Changing a nanobody against catechol 2,3-dioxygenase

The target is a bacterial catechol 2,3-dioxygenase: MHRWYARPVLFVSDVNRALHFYTDMLGFKRAWHEGDGQGKVCQVDRAGCEIILYEDAGRRDKGRLFVELTREGIAEFKREIAERSIPSKKSWWGYDVIQIDDPDDNELLFPLADGDDEASHAA

The starting nanobody, numbered sequentially along its chain: QVQLQESGGGLVQAGGSLRLSCVASGRTISDDVVVWFRQAPGKERKFVAAIWDEGTFYAESVKGRFTISRDNAKNTVHLQMNSLKPEDTAVYYCHSQDLDSYKTYWGKGTQVTVSS

This is the structural model for those sequences.
């Protein structure tokens, strides 16, 4: 059985600033950073969520990534948001999500409901 | 203008109790993430407790002794502080996070001093 695997690429204006945000604010770990930490591309990982951060100051694309957590994972993430005062808001996608923007306005979207428990709530 | 005002601090002996209140004006905070932080002299501000919808969260050092609650009719969040210890001495700050707009608000703080 083959599993499909994908790593989103998010464009940023300053890879070190972005790396700091993902690691220090959102609790990701740096997986690698090209050029012995001097390059323009790195990867951050958390609990199977693997994101490539690519520095390209000329790009204005905004990335948008749904990050689905278990019910337990959402409860833990809410605690982190409260504890660290992580800038966040609710947005509506046919269901509520927690939205967090990185420093380059890339959007991380965390659905508030477990997908398995939403069969009767489809909008 | 949105304002958060803390009250209920003071001087109390170890083992005593205090009840802090955070009253909001200028907006309704019933849907906000409301957090109590504290800052001891020379130390960084630290998380104490939070209320988000029906959920509550506590720092390990206060679990079982402190209870956060919300009174939406009075636009107020409370922190009931029991079994106080000298280590709880700090300025306590109310923080409200508006989930509609990324805006956050801080109160000016209330002093809690627990004598041994």
């Amino acid at each position: 059985m083959h599993r499909w695997y994908a790593r989103p690429v998010l464009f940023v204006s300053d890879v070190n600033r972005a790396l700091h945000f993902y690691t220090d604010m959102l609790g990701f770990k740096r997986a690698w950073h090209e050029g012995d930490g001097q390059g323009k591309v790195c990867q951050v990982d958390r609990a199977g969520c693997e994101i490539i951060l690519y520095e390209d100051a000329g790009r204005r694309d905004k990335g948008r990534l749904f990050v689905e957590l278990t019910r337990e994972g959402i409860a833990e993430f809410k605690r982190e948001i409260a504890e660290r005062s992580i800038p966040s808001k609710k947005s509506w996608w046919g269901y509520d999500v927690i939205q967090i923007d990185d420093p380059d306005d890339n959007e991380l979207l965390f659905p508030l409901a477990d997908g398995d428990d939403e069969a009767s709530h489809a909008a | 203008q949105v304002q958060l005002q803390e009250s209920g601090g003071g001087l109390v002996q170890a083992g005593g109790s205090l009840r802090l209140s955070c009253v909001a004006s200028g907006r309704t905070i019933s849907d906000d993430v409301v957090v109590w932080f504290r800052q001891a002299p020379g130390k960084e501000r630290k998380f104490v407790a939070a209320i988000w919808d029906e959920g509550t969260f506590y720092a390990e050092s206060v679990k079982g002794r402190f209870t956060i609650s919300r009174d939406n009719a009075k636009n107020t969040v409370h922190l009931q502080m029991n079994s106080l210890k000298p280590e709880d001495t700090a300025v306590y700050y109310c923080h409200s996070q508006d989930l509609d707009s990324y805006k956050t608000y801080w109160g000016k703080g209330t002093q809690v001093t627990v004598s041994s």

Every structure and binding outcome here is a computed prediction, and nothing has been measured.

The first candidate carries Y102A in CDR3. The nanobody's Y102 lies against target P87, S88, K89 and D101, and hydrogen bonds to D101. Predicted binding is improved, and the change is kept. The alanine still touches P87 and S88, while the nanobody's Q97 gains a hydrogen bond to the S88 backbone. Removing the ring may let CDR3 settle closer to this target loop.

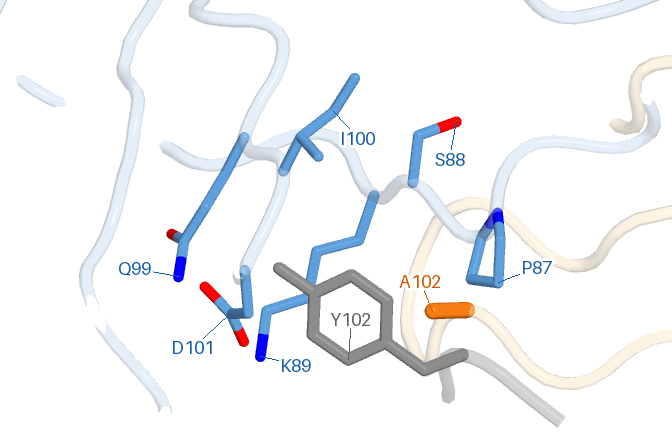
Y102A near target P87, S88, K89 and D101, with the old side chain gray, the new one orange and target residues blue. Each close-up shows one of several predicted models, with close polar atoms joined by dashes; the text follows the consensus of the predictions, so the two can differ.

The next candidate, built like each later one on the best design so far, combines W52R and L99H. W52 in CDR2 rests on target K78, I81 and I98, and L99 in CDR3 forms a backbone-to-backbone hydrogen bond with target K90. The pair is predicted to diminish binding sharply and is dropped. No reliable pose emerges. Arginine would put a positive charge beside a lysine and two hydrophobic residues, a plausible mismatch, though the histidine may also contribute.

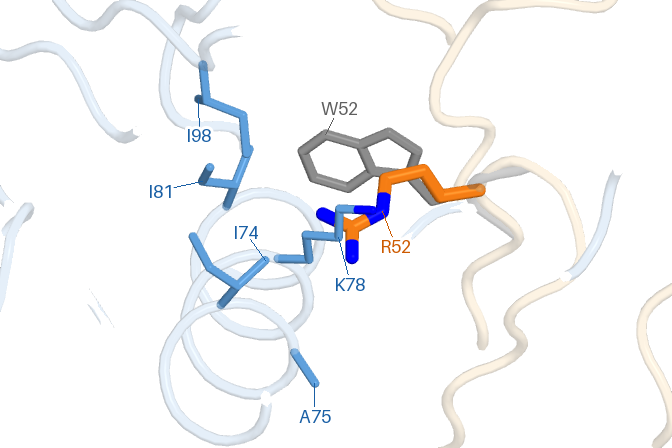
W52R overlaid on the earlier design's pose, near target K78, I81 and I98.

V35L and W52Y come next. V35 in CDR1 touches target A82, and W52 covers target K78, I81 and I98. Predicted binding is greatly reduced, so neither is kept. The model cannot place the nanobody with confidence. Leucine may crowd A82, or tyrosine may cover too little of the tryptophan's patch.

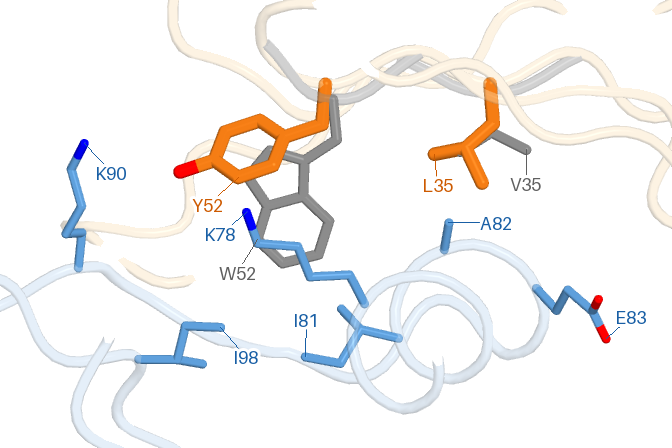
W52Y and V35L overlaid on the earlier design's pose, near target K78, I81, A82 and I98.

Another candidate pairs T28S with A102K. T28 in CDR1 has no lasting contact with the target, while A102 touches target P87 and S88. A large reduction in binding is predicted, and both changes are discarded. S28 also makes no lasting contact. K102 lies along target S88 and K89 and forms a salt bridge with target D101, but leaves P87. A long side chain may keep CDR3 from sitting close despite the charge pair, although T28S is not tested separately.

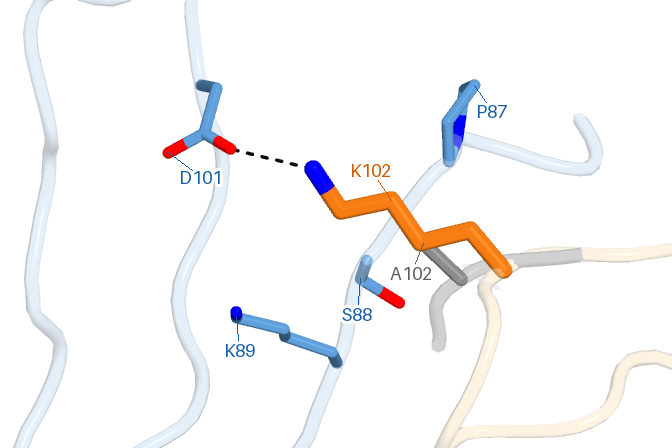
A102K beside target P87, S88, K89 and D101.

V35W is tried alone, at the valine that meets target A82. It is predicted to diminish binding severely, and the valine stays. The complex has no dependable pose. The likely reason is that the space facing this helical alanine is too tight for an indole ring.

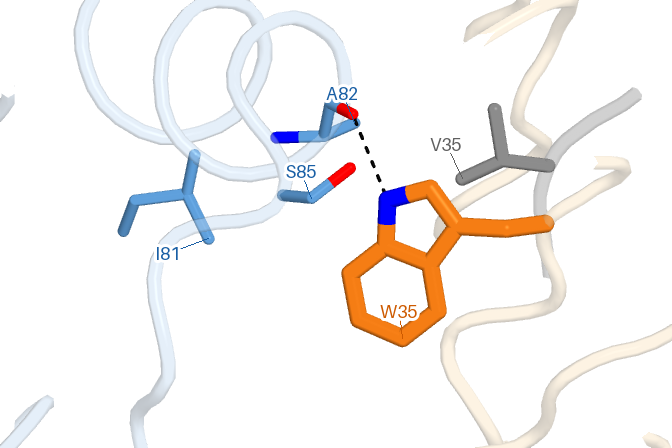
V35W near target I81, A82 and S85.

A50V alters a CDR2 residue that only grazes target A82. Predicted binding is much reduced, and the change is set aside. V50 does press against A82, but the nanobody's V33 loses that residue, its F57 loses target K78, and its Y58 loses a backbone hydrogen bond to target R79. The extra methyl groups appear to act as a wedge, making a local contact while lifting neighbors off the helix.

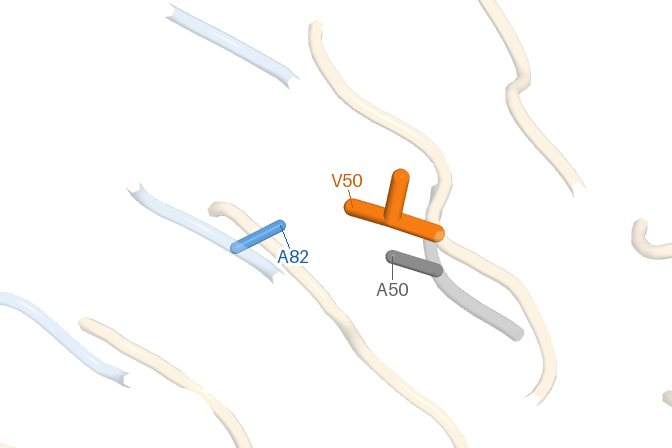
A50V beside target A82.

The following candidate has A50M and D100K. A50 brushes target A82, and D100 in CDR3 brushes target K89. Together they are predicted to diminish binding greatly, and neither is retained. The placement of the nanobody becomes uncertain. Methionine could overfill the space that valine seems to crowd, and lysine could be repelled by K89.

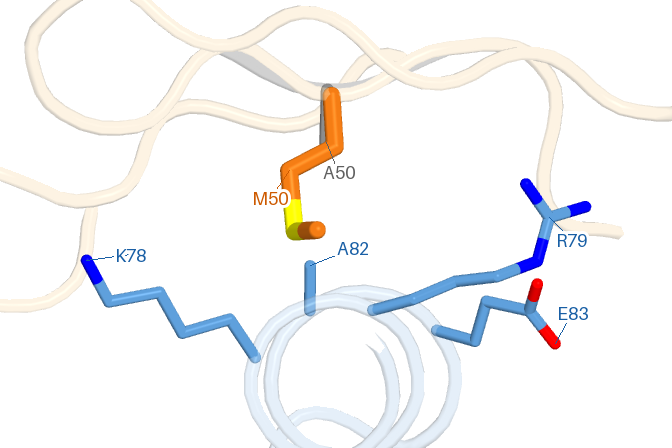
A50M overlaid on the earlier design's pose, near target K78, R79, A82 and E83.

V35T is combined with L99V. V35 contacts target A82, and the L99 backbone pairs with that of target K90. Predicted binding falls steeply, leaving the best design so far in place. V99 preserves the backbone bond, but T35 hardly reaches A82. Elsewhere on the nanobody, F37 gains contact with target E83, V33 loses A82, and Q97 loses its hydrogen bond to the target S88 side chain. A polar threonine may suit the methyl of A82 poorly, though either change could cause the shift.

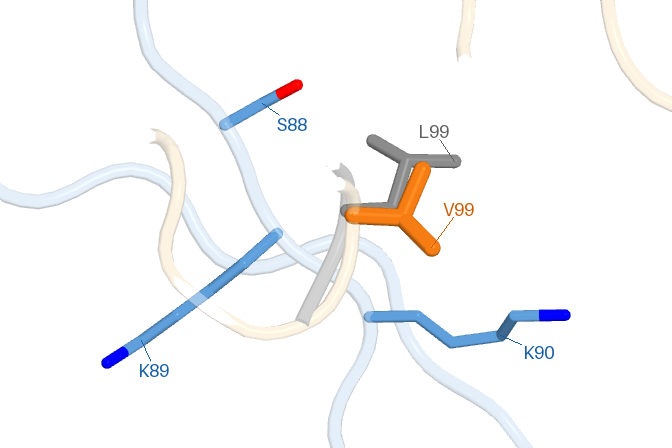
L99V beside target S88, K89 and K90.

Next are Y58L and Q97G. The backbone of Y58 in CDR2 hydrogen bonds to target R79. Q97 in CDR3 touches target P87 and hydrogen bonds to the backbones of target I86 and S88 and to the S88 side chain. Predicted binding is strongly reduced, and the pair is dropped. No trustworthy pose is found. Glycine has no amide side chain to offer the target loop, which is a likely cost, while the part played by Y58L is unknown.

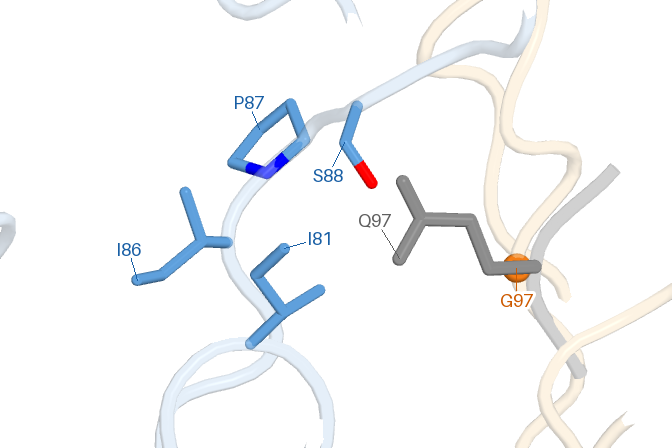
Q97G overlaid on the earlier design's pose, near target I81, I86, P87 and S88.

L99Y is a lone change at the residue whose backbone bonds to target K90. It is predicted to diminish binding by a wide margin, so leucine remains. Y99 keeps the backbone bond and spreads over target S88, K89 and K90, while the nanobody's V33 loses target A82. Accommodating the ring may tilt the nanobody away from the helix, so that added contact here costs contact there.

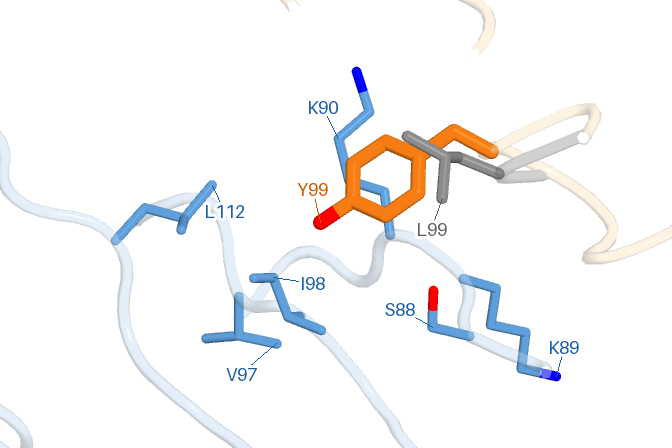
L99Y near target S88, K89, K90 and I98.

V33R and L99Q are tried together. V33 in CDR1 sits against target A82, and L99 supplies the backbone bond to target K90. Predicted binding is reduced, and neither change is carried forward. R33 touches target I81 and A82 and hydrogen bonds to target S88 and the I86 backbone. Q99 retains the backbone bond, and the nanobody's D53 gains a salt bridge with K90. However, its V35 loses A82 and its Q97 loses the bond to I86. Arginine may be competing with Q97 for the same loop, though the loss of leucine could matter too.

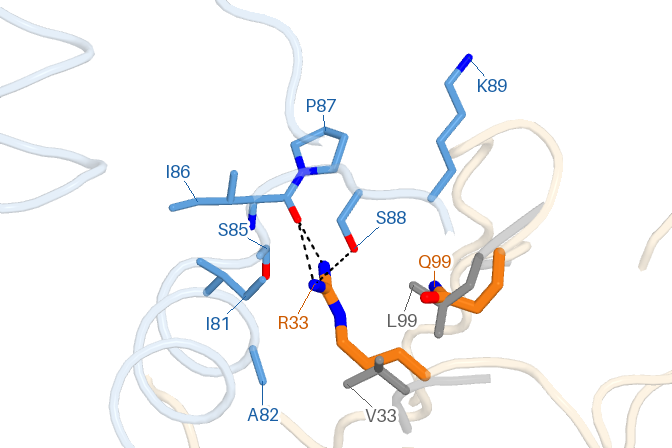
V33R and L99Q near target I81, A82, I86, S88 and K89.

The next candidate joins V33I with A102S. V33 touches target A82, and A102 touches target P87 and S88. This pair is predicted to boost binding, and it becomes the best design so far. I33 stays on A82, and S102 hydrogen bonds to the S88 backbone. The nanobody's L99 now contacts S88, while its Q97 gives up the bond to that residue's side chain. Slightly fuller hydrophobic packing and a compact hydrogen bond partner are both plausible benefits, and this candidate does not separate them.

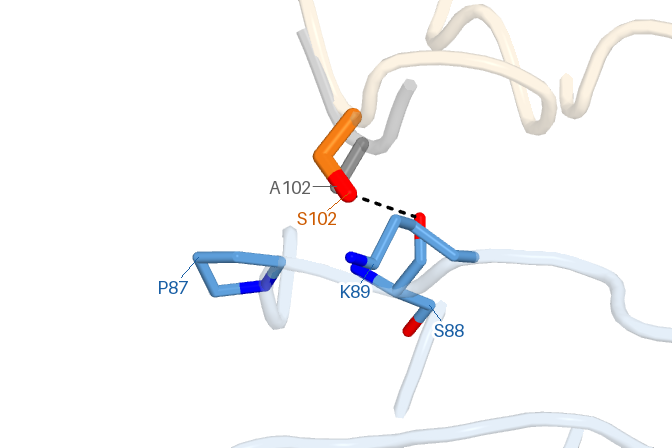
A102S beside target P87, S88 and K89.

Y58T comes with L99V. The Y58 backbone bonds to target R79, while L99 rests on target S88 and pairs with the K90 backbone. Predicted binding is reduced substantially, and both are discarded. The backbone bonds survive at both positions, though V99 no longer contacts S88. The contacts do little to explain so large a drop. Leucine's reach may matter, or Y58 may support the nanobody's own structure.

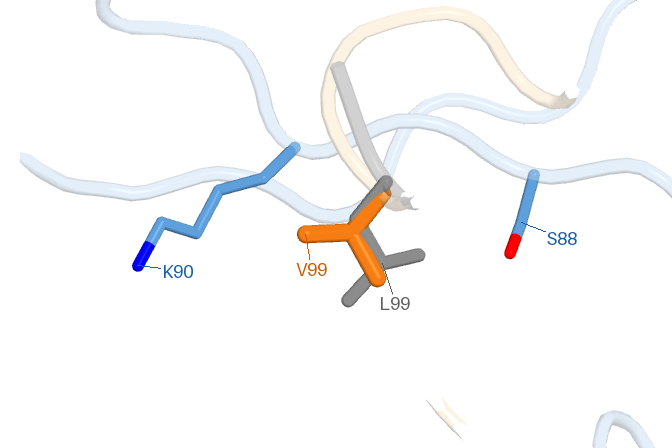
L99V beside target S88 and K90.

T56L in CDR2 and T104Q in CDR3 replace two threonines, neither in steady contact with the target. The prediction is for improved binding, and both changes are carried forward. L56 likewise has no steady contact, but Q104 hydrogen bonds to the backbone of target S85, and the nanobody's Q97 gains contact with target P87. Glutamine's length probably lets it reach a loop that threonine cannot, although an indirect effect of L56 remains possible.

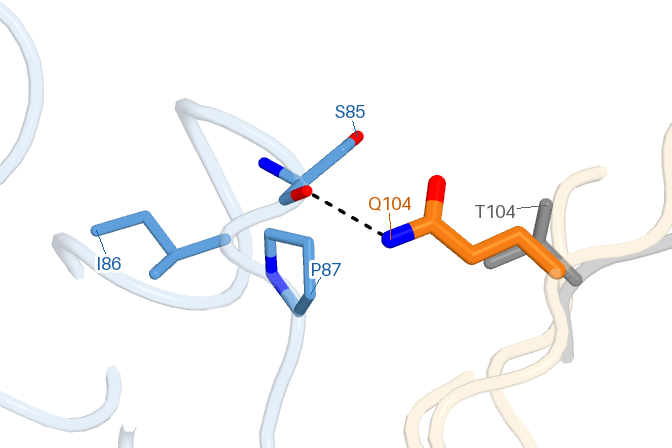
T104Q beside target S85, I86 and P87.

V35F and W52Q alter the nanobody's contacts with target A82 and with target K78, I81 and I98, respectively. They are predicted to diminish binding heavily and are not kept. The pose can no longer be assigned reliably. Phenylalanine may be too bulky opposite A82, as tryptophan seems to be, and glutamine lacks the broad nonpolar face of W52.

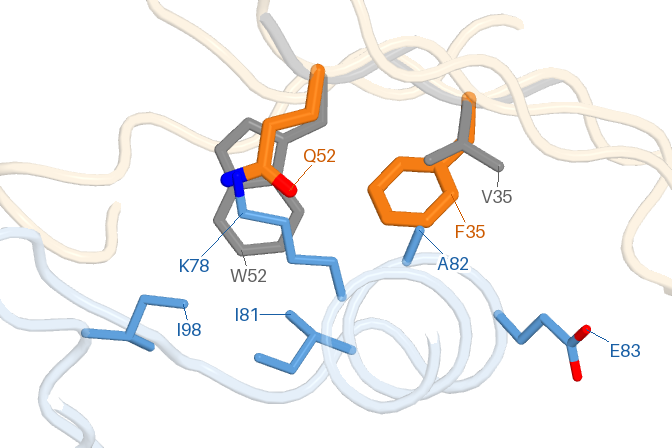
W52Q and V35F overlaid on the earlier design's pose, near target K78, I81, A82 and I98.

G55D adds an acidic side chain at a CDR2 position with no persistent target contact. Predicted binding is essentially unchanged, so glycine stays. D55 forms a salt bridge with target K78. A charge pair at the edge of the interface may gain little over the interactions both groups already have with water.

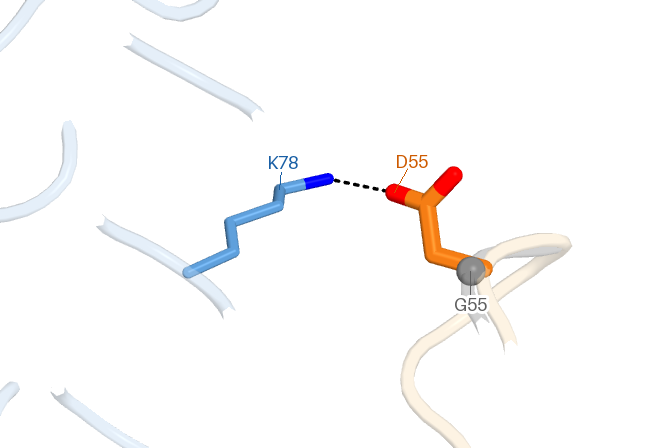
G55D beside target K78.

T28N is paired with S102A. T28 makes no steady contact, while S102 touches target P87 and hydrogen bonds to the S88 backbone. Binding is predicted to stay about the same, and the best design so far is retained. N28 finds no steady partner, and A102 lies against P87 and S88 without the hydrogen bond. This suggests that smallness matters more than the hydroxyl at 102, and that V33I may have contributed to the earlier gain.

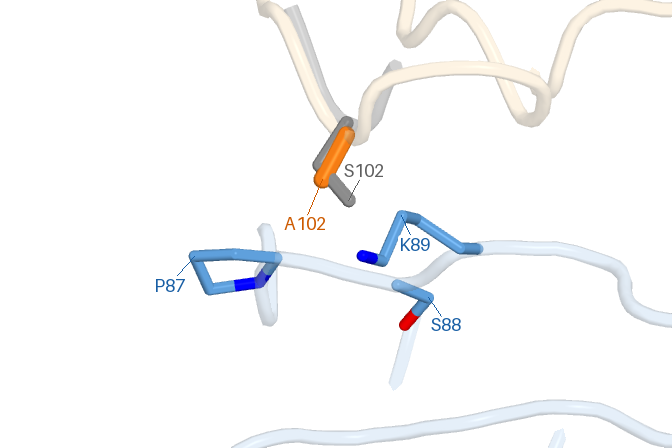
S102A beside target P87, S88 and K89.

W52Y and F57N change two aromatic residues in CDR2. W52 covers target K78, I81 and I98, and F57 lies across target K78 and R79. Predicted binding is far lower, and the pair is dropped. Y52 reaches only K78, and N57 only R79. The nanobody also loses the Y58 backbone bond to R79 and the L99 contact with target S88. The smaller, more polar side chains probably leave the isoleucines and the nonpolar stems of the basic residues poorly covered.

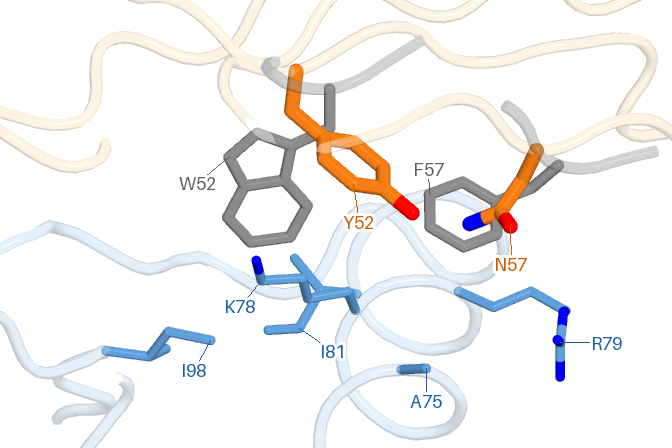
W52Y and F57N near target K78, R79, I81 and I98.

The best design overall is the candidate that adds T56L and T104Q. It differs from the start by V33I, T56L, Y102S and T104Q, has a confidently modelled interface, and is predicted to bind far better than the starting nanobody.

Its sequence: QVQLQESGGGLVQAGGSLRLSCVASGRTISDDIVVWFRQAPGKERKFVAAIWDEGLFYAESVKGRFTISRDNAKNTVHLQMNSLKPEDTAVYYCHSQDLDSSKQYWGKGTQVTVSS

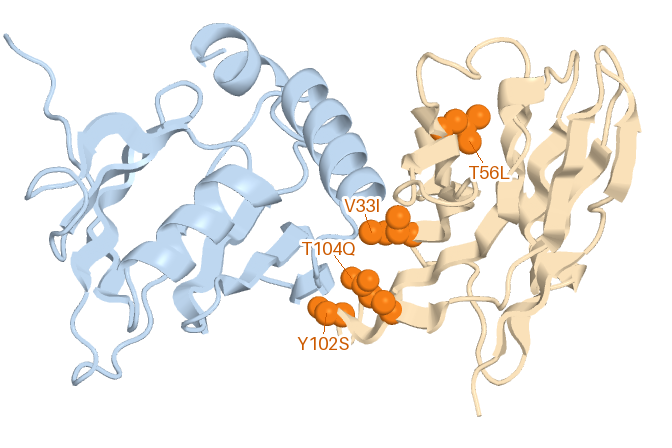
The final complex, with the target pale blue, the nanobody pale orange and side chains that differ from the start as orange spheres.

Against the target helix, the predictions favor a close hydrophobic fit. The nanobody's I33 and V35 meet target A82, and its framework F37 and F47 meet target E83. Its W52 covers target K78, I81 and I98, its F57 covers K78 and R79, and its Y58 backbone bonds to R79. Large aromatics appear to suit 52 and 57, although their replacements always come with another change. Valine at 35 and alanine at 50 are favored over added bulk.

Along target S85 to K90, the predictions favor hydrogen bonds to the backbone. Glutamines at nanobody positions 97 and 104 supply them, as does the main chain at 99, where leucine fares better than every alternative tried. Position 102 calls for a small residue, serine or alanine, beside target P87 and S88. The predictions argue against crowding target A82, shrinking the CDR2 aromatics, and placing large side chains at nanobody positions 99 or 102. They also give little reason to chase salt bridges, since no candidate that adds one improves predicted binding.